The starting design is a 113-residue nanobody (VHH) directed at the lysozyme inhibitor LprI N-terminal domain-containing protein of Cognatiyoonia koreensis.

Target sequence: MCSMRILLFVFLTAANPCFADLSSPEAQLRTFANCAGRLTAQLEFEWLMLDGNSAATQEQRQQIVDILNSMIPDGRGREVLAWRTDARAAQRGLLERAQFASDNTDAAWAKKAAARYLASCTAFLLS

Starting nanobody: EVQLVESGGGVVQPGGSLRLSCVASRITISIDEMAWYRQTPGNQRDWLATIFPNGRALYADSVKGRFTVSRDNAKNTVYLQMNSLRPEDTALYYCRDDLRDYWGQGTLVTVSS

Co-folded model of the target and the binder:
Amino acid sequence: MCSMRILLFVFLTAANPCFADLSSPEAQLRTFANCAGRLTAQLEFEWLMLDGNSAATQEQRQQIVDILNSMIPDGRGREVLAWRTDARAAQRGLLERAQFASDNTDAAWAKKAAARYLASCTAFLLS
Amino acid sequence: EVQLVESGGGVVQPGGSLRLSCVASRITISIDEMAWYRQTPGNQRDWLATIFPNGRALYADSVKGRFTVSRDNAKNTVYLQMNSLRPEDTALYYCRDDLRDYWGQGTLVTVSS
């Protein structure tokens, strides 16, 4: 679930930060763990599909992983890596639905969702 | 085929040390997070340590201070140095490539008097 559930309509303010929550150290940690997982799934899927974008995705993933690595508190490694694992599974599921679902409407929704989650993660890398 | 091959397991007395190795073939692990897990009969695999491409490491509380993970990218290898071993460290030890989701077959460590 993304703050996207909340991307319902909190007048303009929710639109911008809804995919990424950096309001506190805890929220930052969750956001980067989630993004590391989603970029991992994306890269893995691009390798599987022989997608030409995999080099760009690999670079983006590396930058997010480096950020996450720098912020994990002592004693929280197991928890943070579990968040990454959960996010990886969630993104993999969307990518598989986008590619292989027989219902075109479902596949289109999954494709859009996967892309929006990924875009929210890569936005951190544009400065 | 991609393989991760663990070695260095064996029988050791409490308080002893062992060094495990995990050698990857058919993939280059230099950009991959690599991890060590262990498993006792009837239980799920338990995470022990993760080492990032730049050499930084995370540890489970149960092994922190006793185990050290390291990597040698030139040899495509990850190590687990295990010191101050205890009977409860007896397990099958697995190497995992966290980026590519590959597992080794494991190496047995037995700590007994």

All structures and binding effects here are computed predictions, not experimental findings. Residues are numbered sequentially along each chain, without an antibody scheme.

The nanobody sits on a mostly helical surface. Its Glu33 (CDR1), Asp46 (framework) and Asp98 (CDR3) form salt bridges with target arginines. Its CDR2 covers target Val65, Asn69, Ile72 and Leu81, while CDR3 rests against target Trp47. This design is the first lead.

## Round 1

Would p.Arg100Pro be a gain or a loss for binding?

Result: A large predicted loss. Binder Arg100 in CDR3 lies against target Trp47, and the variant cannot be placed with confidence. Proline may both remove that packing and distort the loop.

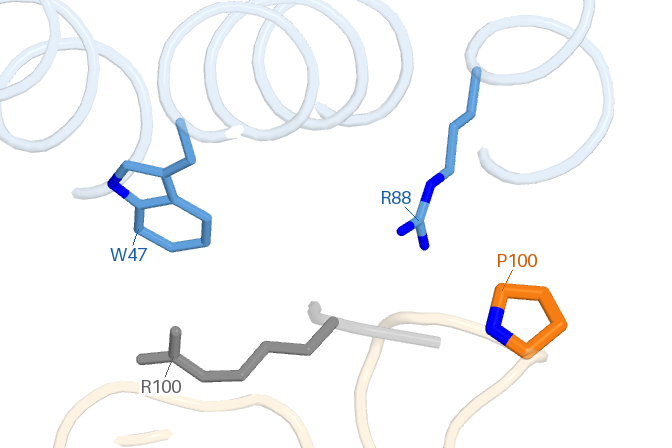
p.Arg100Pro overlaid on the earlier pose, with the old side chain gray, the new one orange, and target Trp47 and Arg88 blue. Only one of the repeated predictions is pictured each time, with dashes for its possible hydrogen bonds; the text goes by what most predictions agree on, which may be fewer bonds.

## Round 2

Would p.Phe52Asn/p.Arg100Val count as affinity-maturing?

Result: No, predicted affinity erodes sharply. In the current lead, Phe52 in CDR2 covers target Val65 and Asn69, and Arg100 meets target Trp47. Shortening both leaves no reliable pose, and their effects cannot be separated.

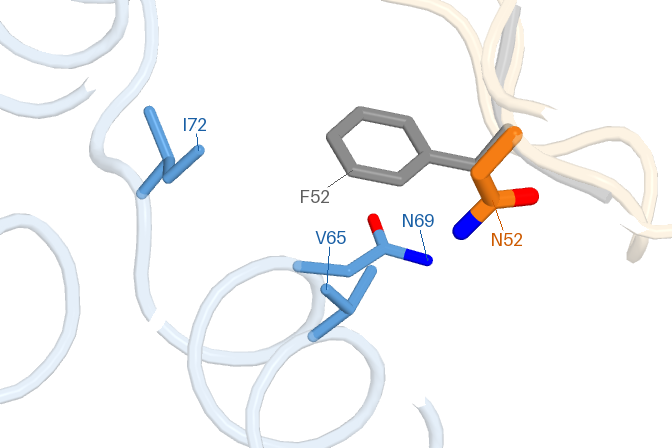
p.Phe52Asn overlaid on the earlier pose, near target Val65, Asn69 and Ile72.

## Round 3

Should p.Leu99Phe be included in affinity maturation?

Result: No; it is predicted to undermine binding severely. Binder Leu99 in CDR3 nestles against target Trp47 and Arg61, its backbone hydrogen-bonded to target Arg88. Phenylalanine yields no dependable pose, perhaps because its ring is too bulky.

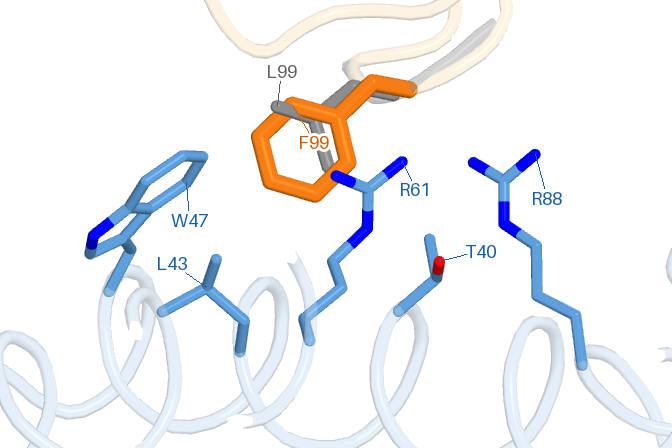
p.Leu99Phe among target Leu43, Trp47, Arg61 and Arg88.

## Round 4

Should you worry that p.Leu99Tyr might wreck binding?

Result: Yes, binding is predicted to worsen greatly. Placement is again uncertain, suggesting that the space by target Trp47 and Arg61 suits leucine better than a rigid ring.

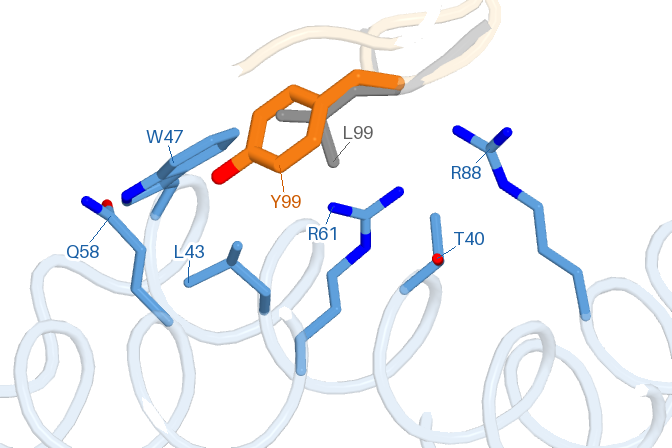
p.Leu99Tyr overlaid on the earlier pose, near target Trp47, Arg61 and Arg88.

## Round 5

Does p.Arg96Lys reduce affinity?

Result: No, predicted affinity stays about level. Binder Arg96 in CDR3 sits near the like-charged target Arg88. Lysine makes no lasting contact but remains positive, which may explain why little changes. The starting design remains the current lead.

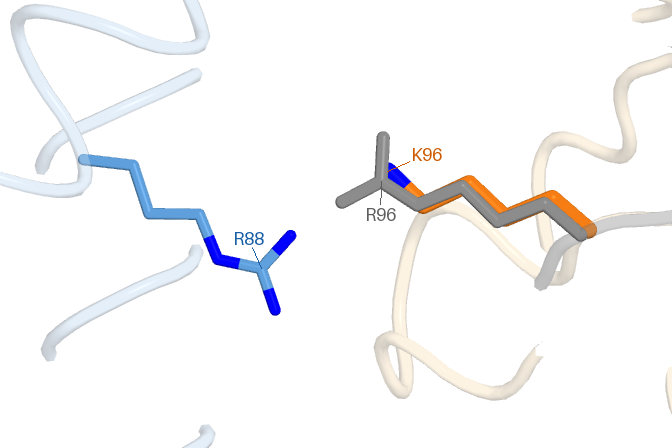
p.Arg96Lys beside target Arg88.

## Round 6

Would p.Thr28Ser/p.Ile31Arg be a gain or a loss?

Result: A predicted gain, and both CDR1 substitutions enter the current lead. Binder Ile31 leans on target Gln58, whereas arginine forms a salt bridge with target Glu59. Binder position 28 has no steady contact either way. The charge pair is a plausible cause, but neither substitution is tested alone.

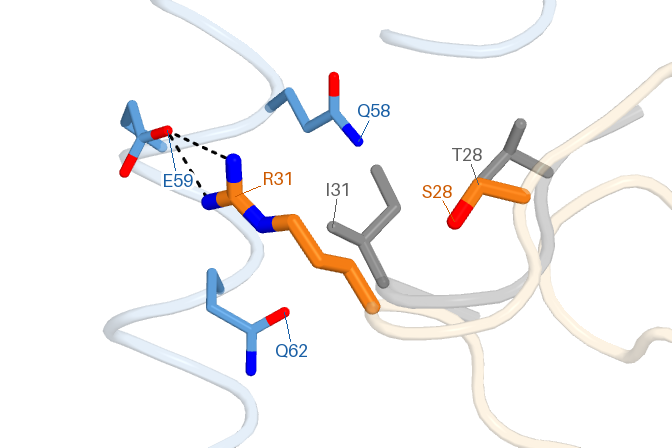
p.Thr28Ser/p.Ile31Arg with target Gln58, Glu59 and Gln62.

## Round 7

Would p.Asn54Ala be an affinity-maturing change?

Result: Yes, predicted affinity improves, and the substitution is kept. This CDR2 position gives up a hydrogen bond to target Asn69, while binder Glu33 gains packing with target Val65 and binder Leu99 with target Leu43. The smaller side chain may let the nanobody settle more closely.

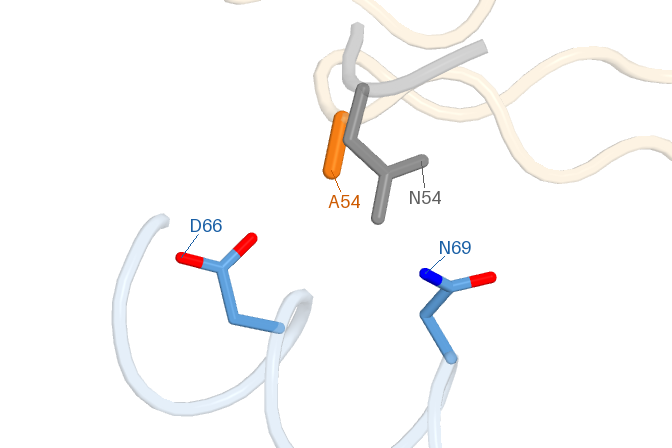
p.Asn54Ala near target Asp66 and Asn69.

## Round 8

Does p.Thr50Arg belong in affinity maturation?

Result: No; modelled binding suffers badly. Binder Thr50 in CDR2 touches target Leu81, and the variant finds no convincing pose. A long, positive side chain probably fits poorly against that leucine, with target Arg84 nearby.

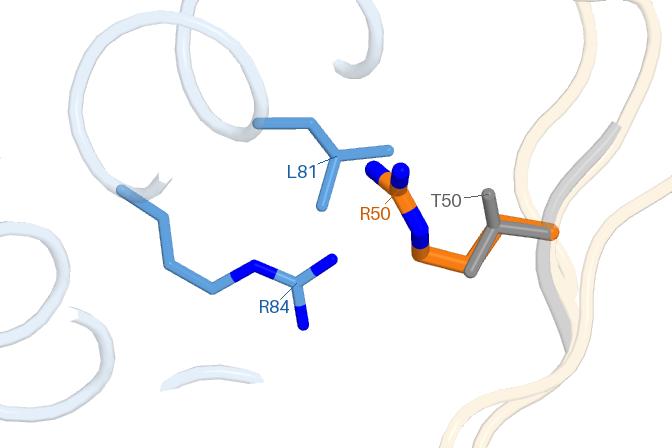
p.Thr50Arg overlaid on the earlier pose, beside target Leu81 and Arg84.

## Round 9

Is there reason to fear that p.Pro53Ser will wreck binding?

Result: No, it is predicted to enhance binding and joins the current lead. Binder Pro53 in CDR2 only grazes target Gln62, whereas serine hydrogen-bonds to it. That polar pairing apparently outweighs the loss of binder Leu99's contact with target Leu43.

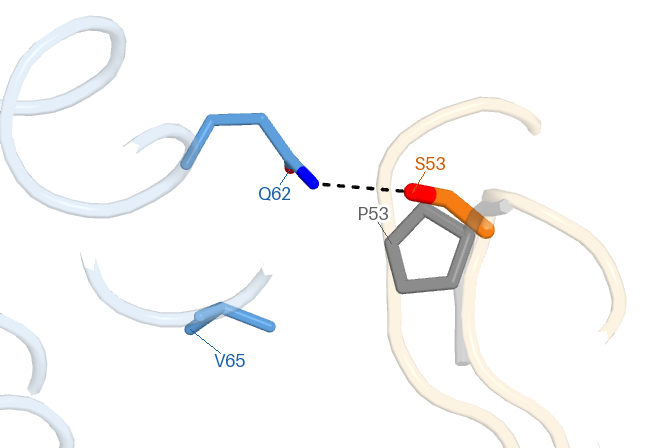
p.Pro53Ser with target Gln62 and Val65.

## Round 10

Does p.Arg31His/p.Asp98Arg reduce affinity?

Result: Yes, computed affinity falls steeply. The salt bridges from binder Arg31 to target Glu59 and binder Asp98 to target Arg84 disappear. The nanobody adopts a different pose, its His31 brushing target Asp86 and its Arg98 making a backbone hydrogen bond to target Tyr117. Disrupted charge pairing is a likely cause, though neither substitution is isolated.

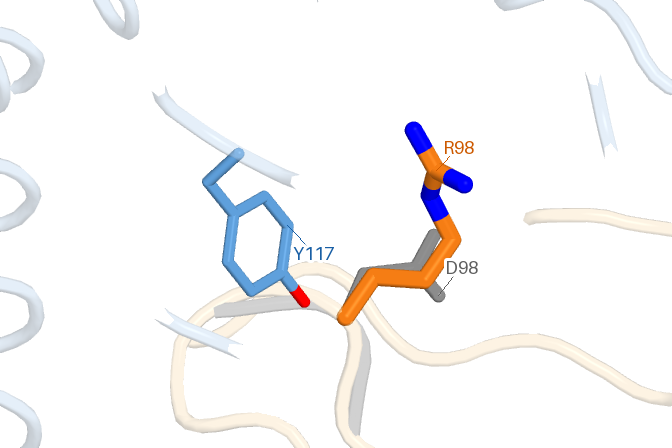
p.Asp98Arg near target Tyr117, with the earlier binder overlaid on the new pose.

## Round 11

Would binding gain or lose from p.Thr50Gly/p.Arg56Lys?

Result: It is predicted to lose heavily. In the current lead, Arg56 in CDR2 lies along target Asn69 and Ile72, hydrogen-bonds to their backbones and pairs with target Asp74. The variant has no trustworthy pose. Lysine probably cannot reproduce that network, and glycine offers target Leu81 no side chain, so either could contribute.

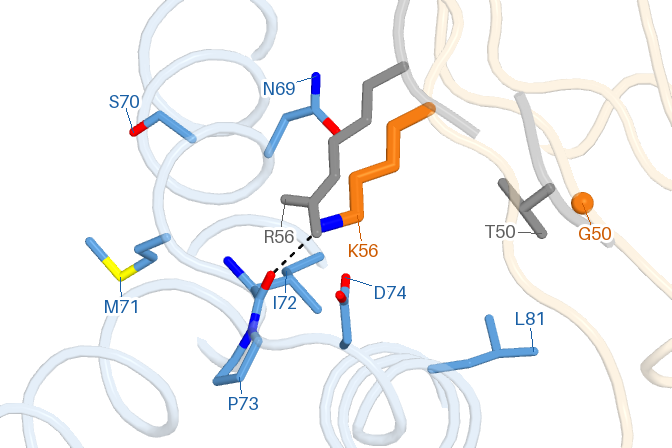
p.Thr50Gly/p.Arg56Lys with target Asn69, Ile72, Asp74 and Leu81.

## Round 12

Would p.Asp101Leu mature affinity?

Result: No, predicted affinity erodes. Binder Asp101 in CDR3 lies near the like-charged target Glu44, whereas leucine rests on target Arg88. Binder Phe52 also gains contact with target Ile72, and binder Arg96 no longer sits close to Arg88. These changes look helpful and do not explain the decline.

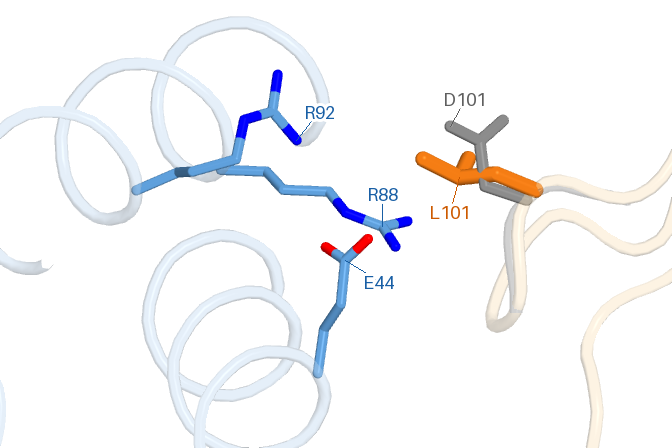
p.Asp101Leu among target Glu44, Arg88 and Arg92.

## Round 13

Should p.Phe52Val go into affinity maturation?

Result: No; it is expected to weaken binding greatly. No reliable pose emerges. Valine is hydrophobic, but probably too short to replace the ring across target Val65 and Asn69.

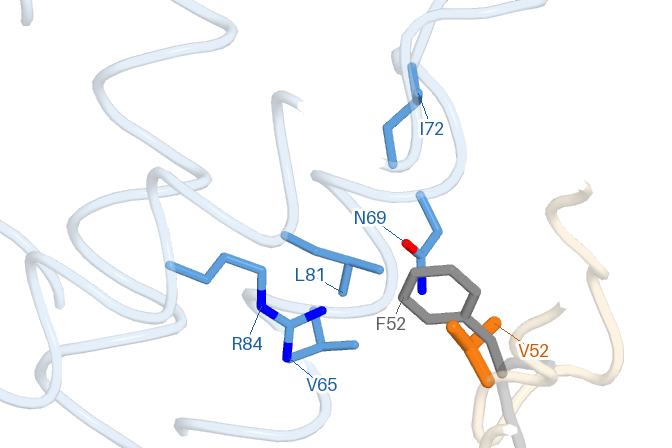
p.Phe52Val near target Val65, Asn69, Ile72 and Leu81.

## Round 14

Should you worry about binding with p.Asp98Thr?

Result: Yes, predicted binding is far worse. Threonine keeps the backbone hydrogen bond to target Arg88 but loses the salt bridge to target Arg84, and binder Thr50 loses touch with target Leu81. Removing a negative charge beside two arginines is plausibly the cost.

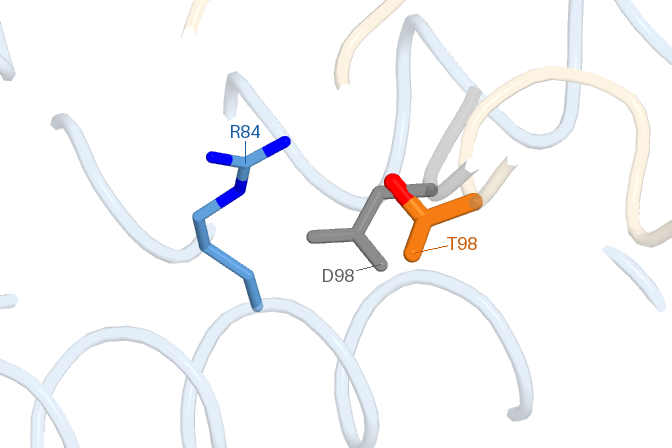
p.Asp98Thr beside target Arg84.

## Round 15

Does p.Glu33Asp/p.Asp101Thr lower affinity?

Result: Yes, predicted affinity drops sharply. Binder Asp33 retains the salt bridges to target Arg61 and Arg84. Binder Thr101 trades a like-charge approach to target Glu44 for a hydrogen bond to target Arg88, and binder Phe52 reaches target Ile72. The contacts neither explain the drop nor single out a substitution.

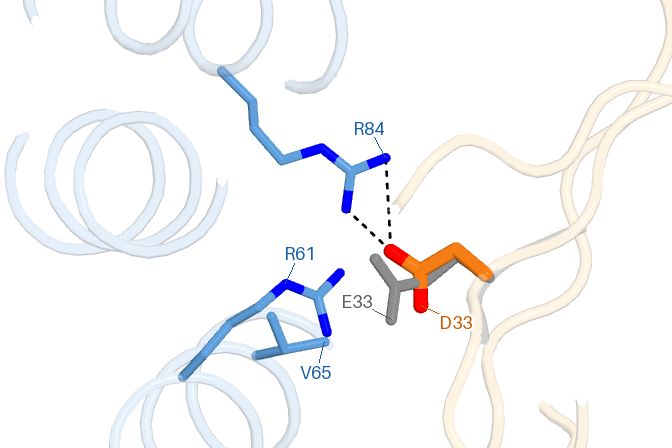
p.Glu33Asp with target Arg61, Val65 and Arg84.

## Round 16

Would p.Asp98Glu be a gain or a loss?

Result: Neither, by prediction, so the current lead keeps Asp98. Like threonine, glutamate preserves the backbone bond to target Arg88 and loses the bridge to target Arg84. Its much better showing suggests that negative charge here matters more than that particular bridge.

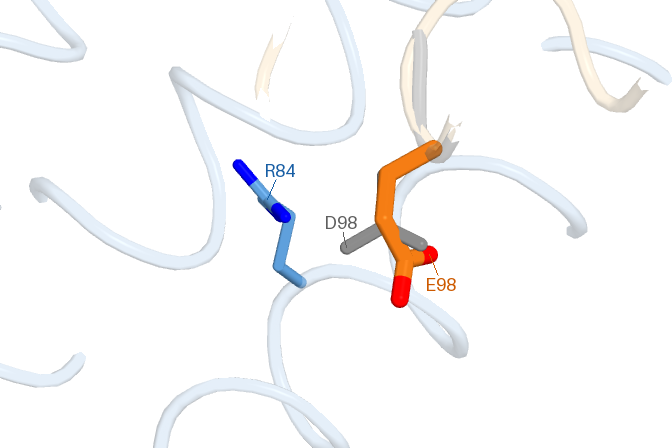
p.Asp98Glu beside target Arg84.

## Round 17

Would p.Phe52Trp/p.Asp101Tyr be considered affinity-maturing?

Result: No, modelled affinity erodes severely. The variant cannot be confidently positioned. Larger rings may crowd the surface around target Val65 and Asn69, or near target Glu44, but the two effects are inseparable here.

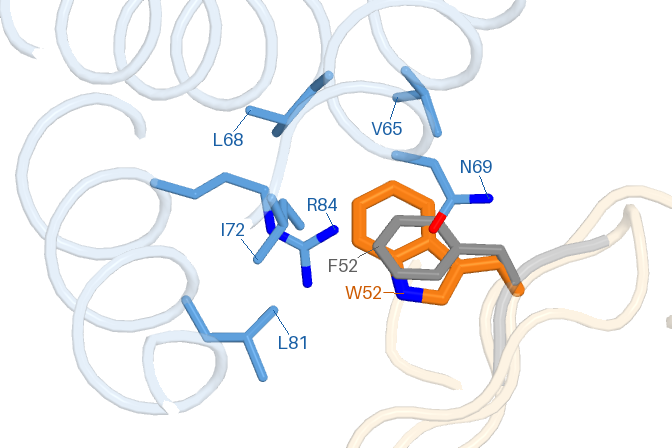
p.Phe52Trp among target Val65, Leu68, Asn69 and Ile72.

## Round 18

Should affinity maturation take up p.Leu58Met?

Result: No; predicted binding is much weaker. Binder Leu58 in CDR2 contacts target Ile72, Gly77 and Leu81. Methionine keeps the first two, but both it and binder Thr50 lose Leu81. Leucine's branched shape may fill this patch better.

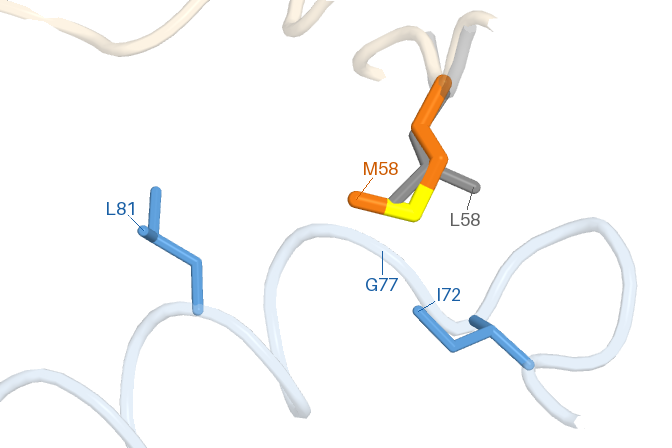
p.Leu58Met with target Ile72, Gly77 and Leu81.

## Round 19

Is p.Arg31Tyr cause for worry about binding?

Result: Yes, binding is predicted to worsen greatly. In the current lead, Arg31 lies against target Gln58 and pairs with target Glu59. Tyrosine merely skims target Gln58, Arg61 and Gln62, and binder Trp47 loses contact with target Gly77. A neutral ring seems a poor replacement for the charge pair.

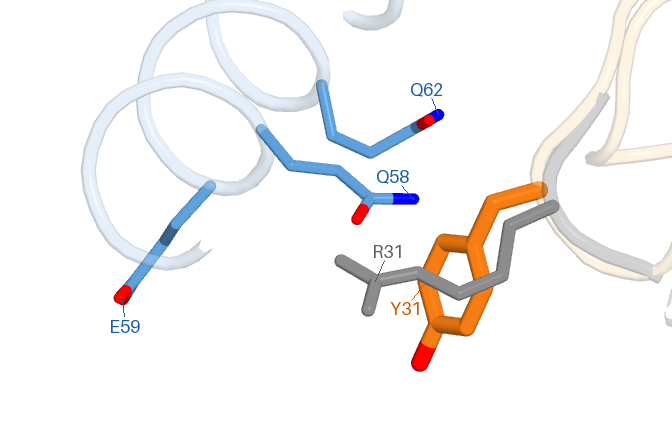
p.Arg31Tyr near target Gln58, Glu59 and Gln62.

## The final design

The best design carries p.Thr28Ser/p.Ile31Arg/p.Pro53Ser/p.Asn54Ala. It is predicted to bind far better than the start, with a confidently modelled interface.

Final nanobody: EVQLVESGGGVVQPGGSLRLSCVASRISISRDEMAWYRQTPGNQRDWLATIFSAGRALYADSVKGRFTVSRDNAKNTVYLQMNSLRPEDTALYYCRDDLRDYWGQGTLVTVSS

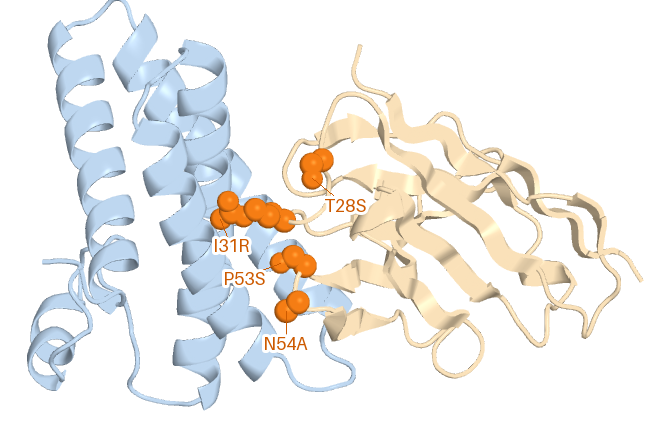
The final complex, with the target pale blue, the binder pale orange and the substituted side chains as orange spheres.

## What this target wants

The predictions favor acidic binder residues facing the target's arginines: Glu33 at Arg61 and Arg84, Asp46 at Arg78, and aspartate or glutamate at binder position 98. They also favor binder Arg31 and Arg56 opposite target Glu59 and Asp74, a serine at binder position 53 to hydrogen-bond with target Gln62, and a small alanine at 54.

Packing appears to depend on shape. The binder's Trp47, Thr50 and Leu58 gather around target Leu81, its Phe52 covers target Val65 and Asn69, and its Leu99 and Arg100 meet target Trp47.

In the binder, the predictions argue against phenylalanine or tyrosine at 99, proline at 100, arginine at 50, valine at 52, methionine at 58, tyrosine at 31 and loss of the acid at 98. They also favor keeping binder Asp101, despite its like-charged neighbour on the target.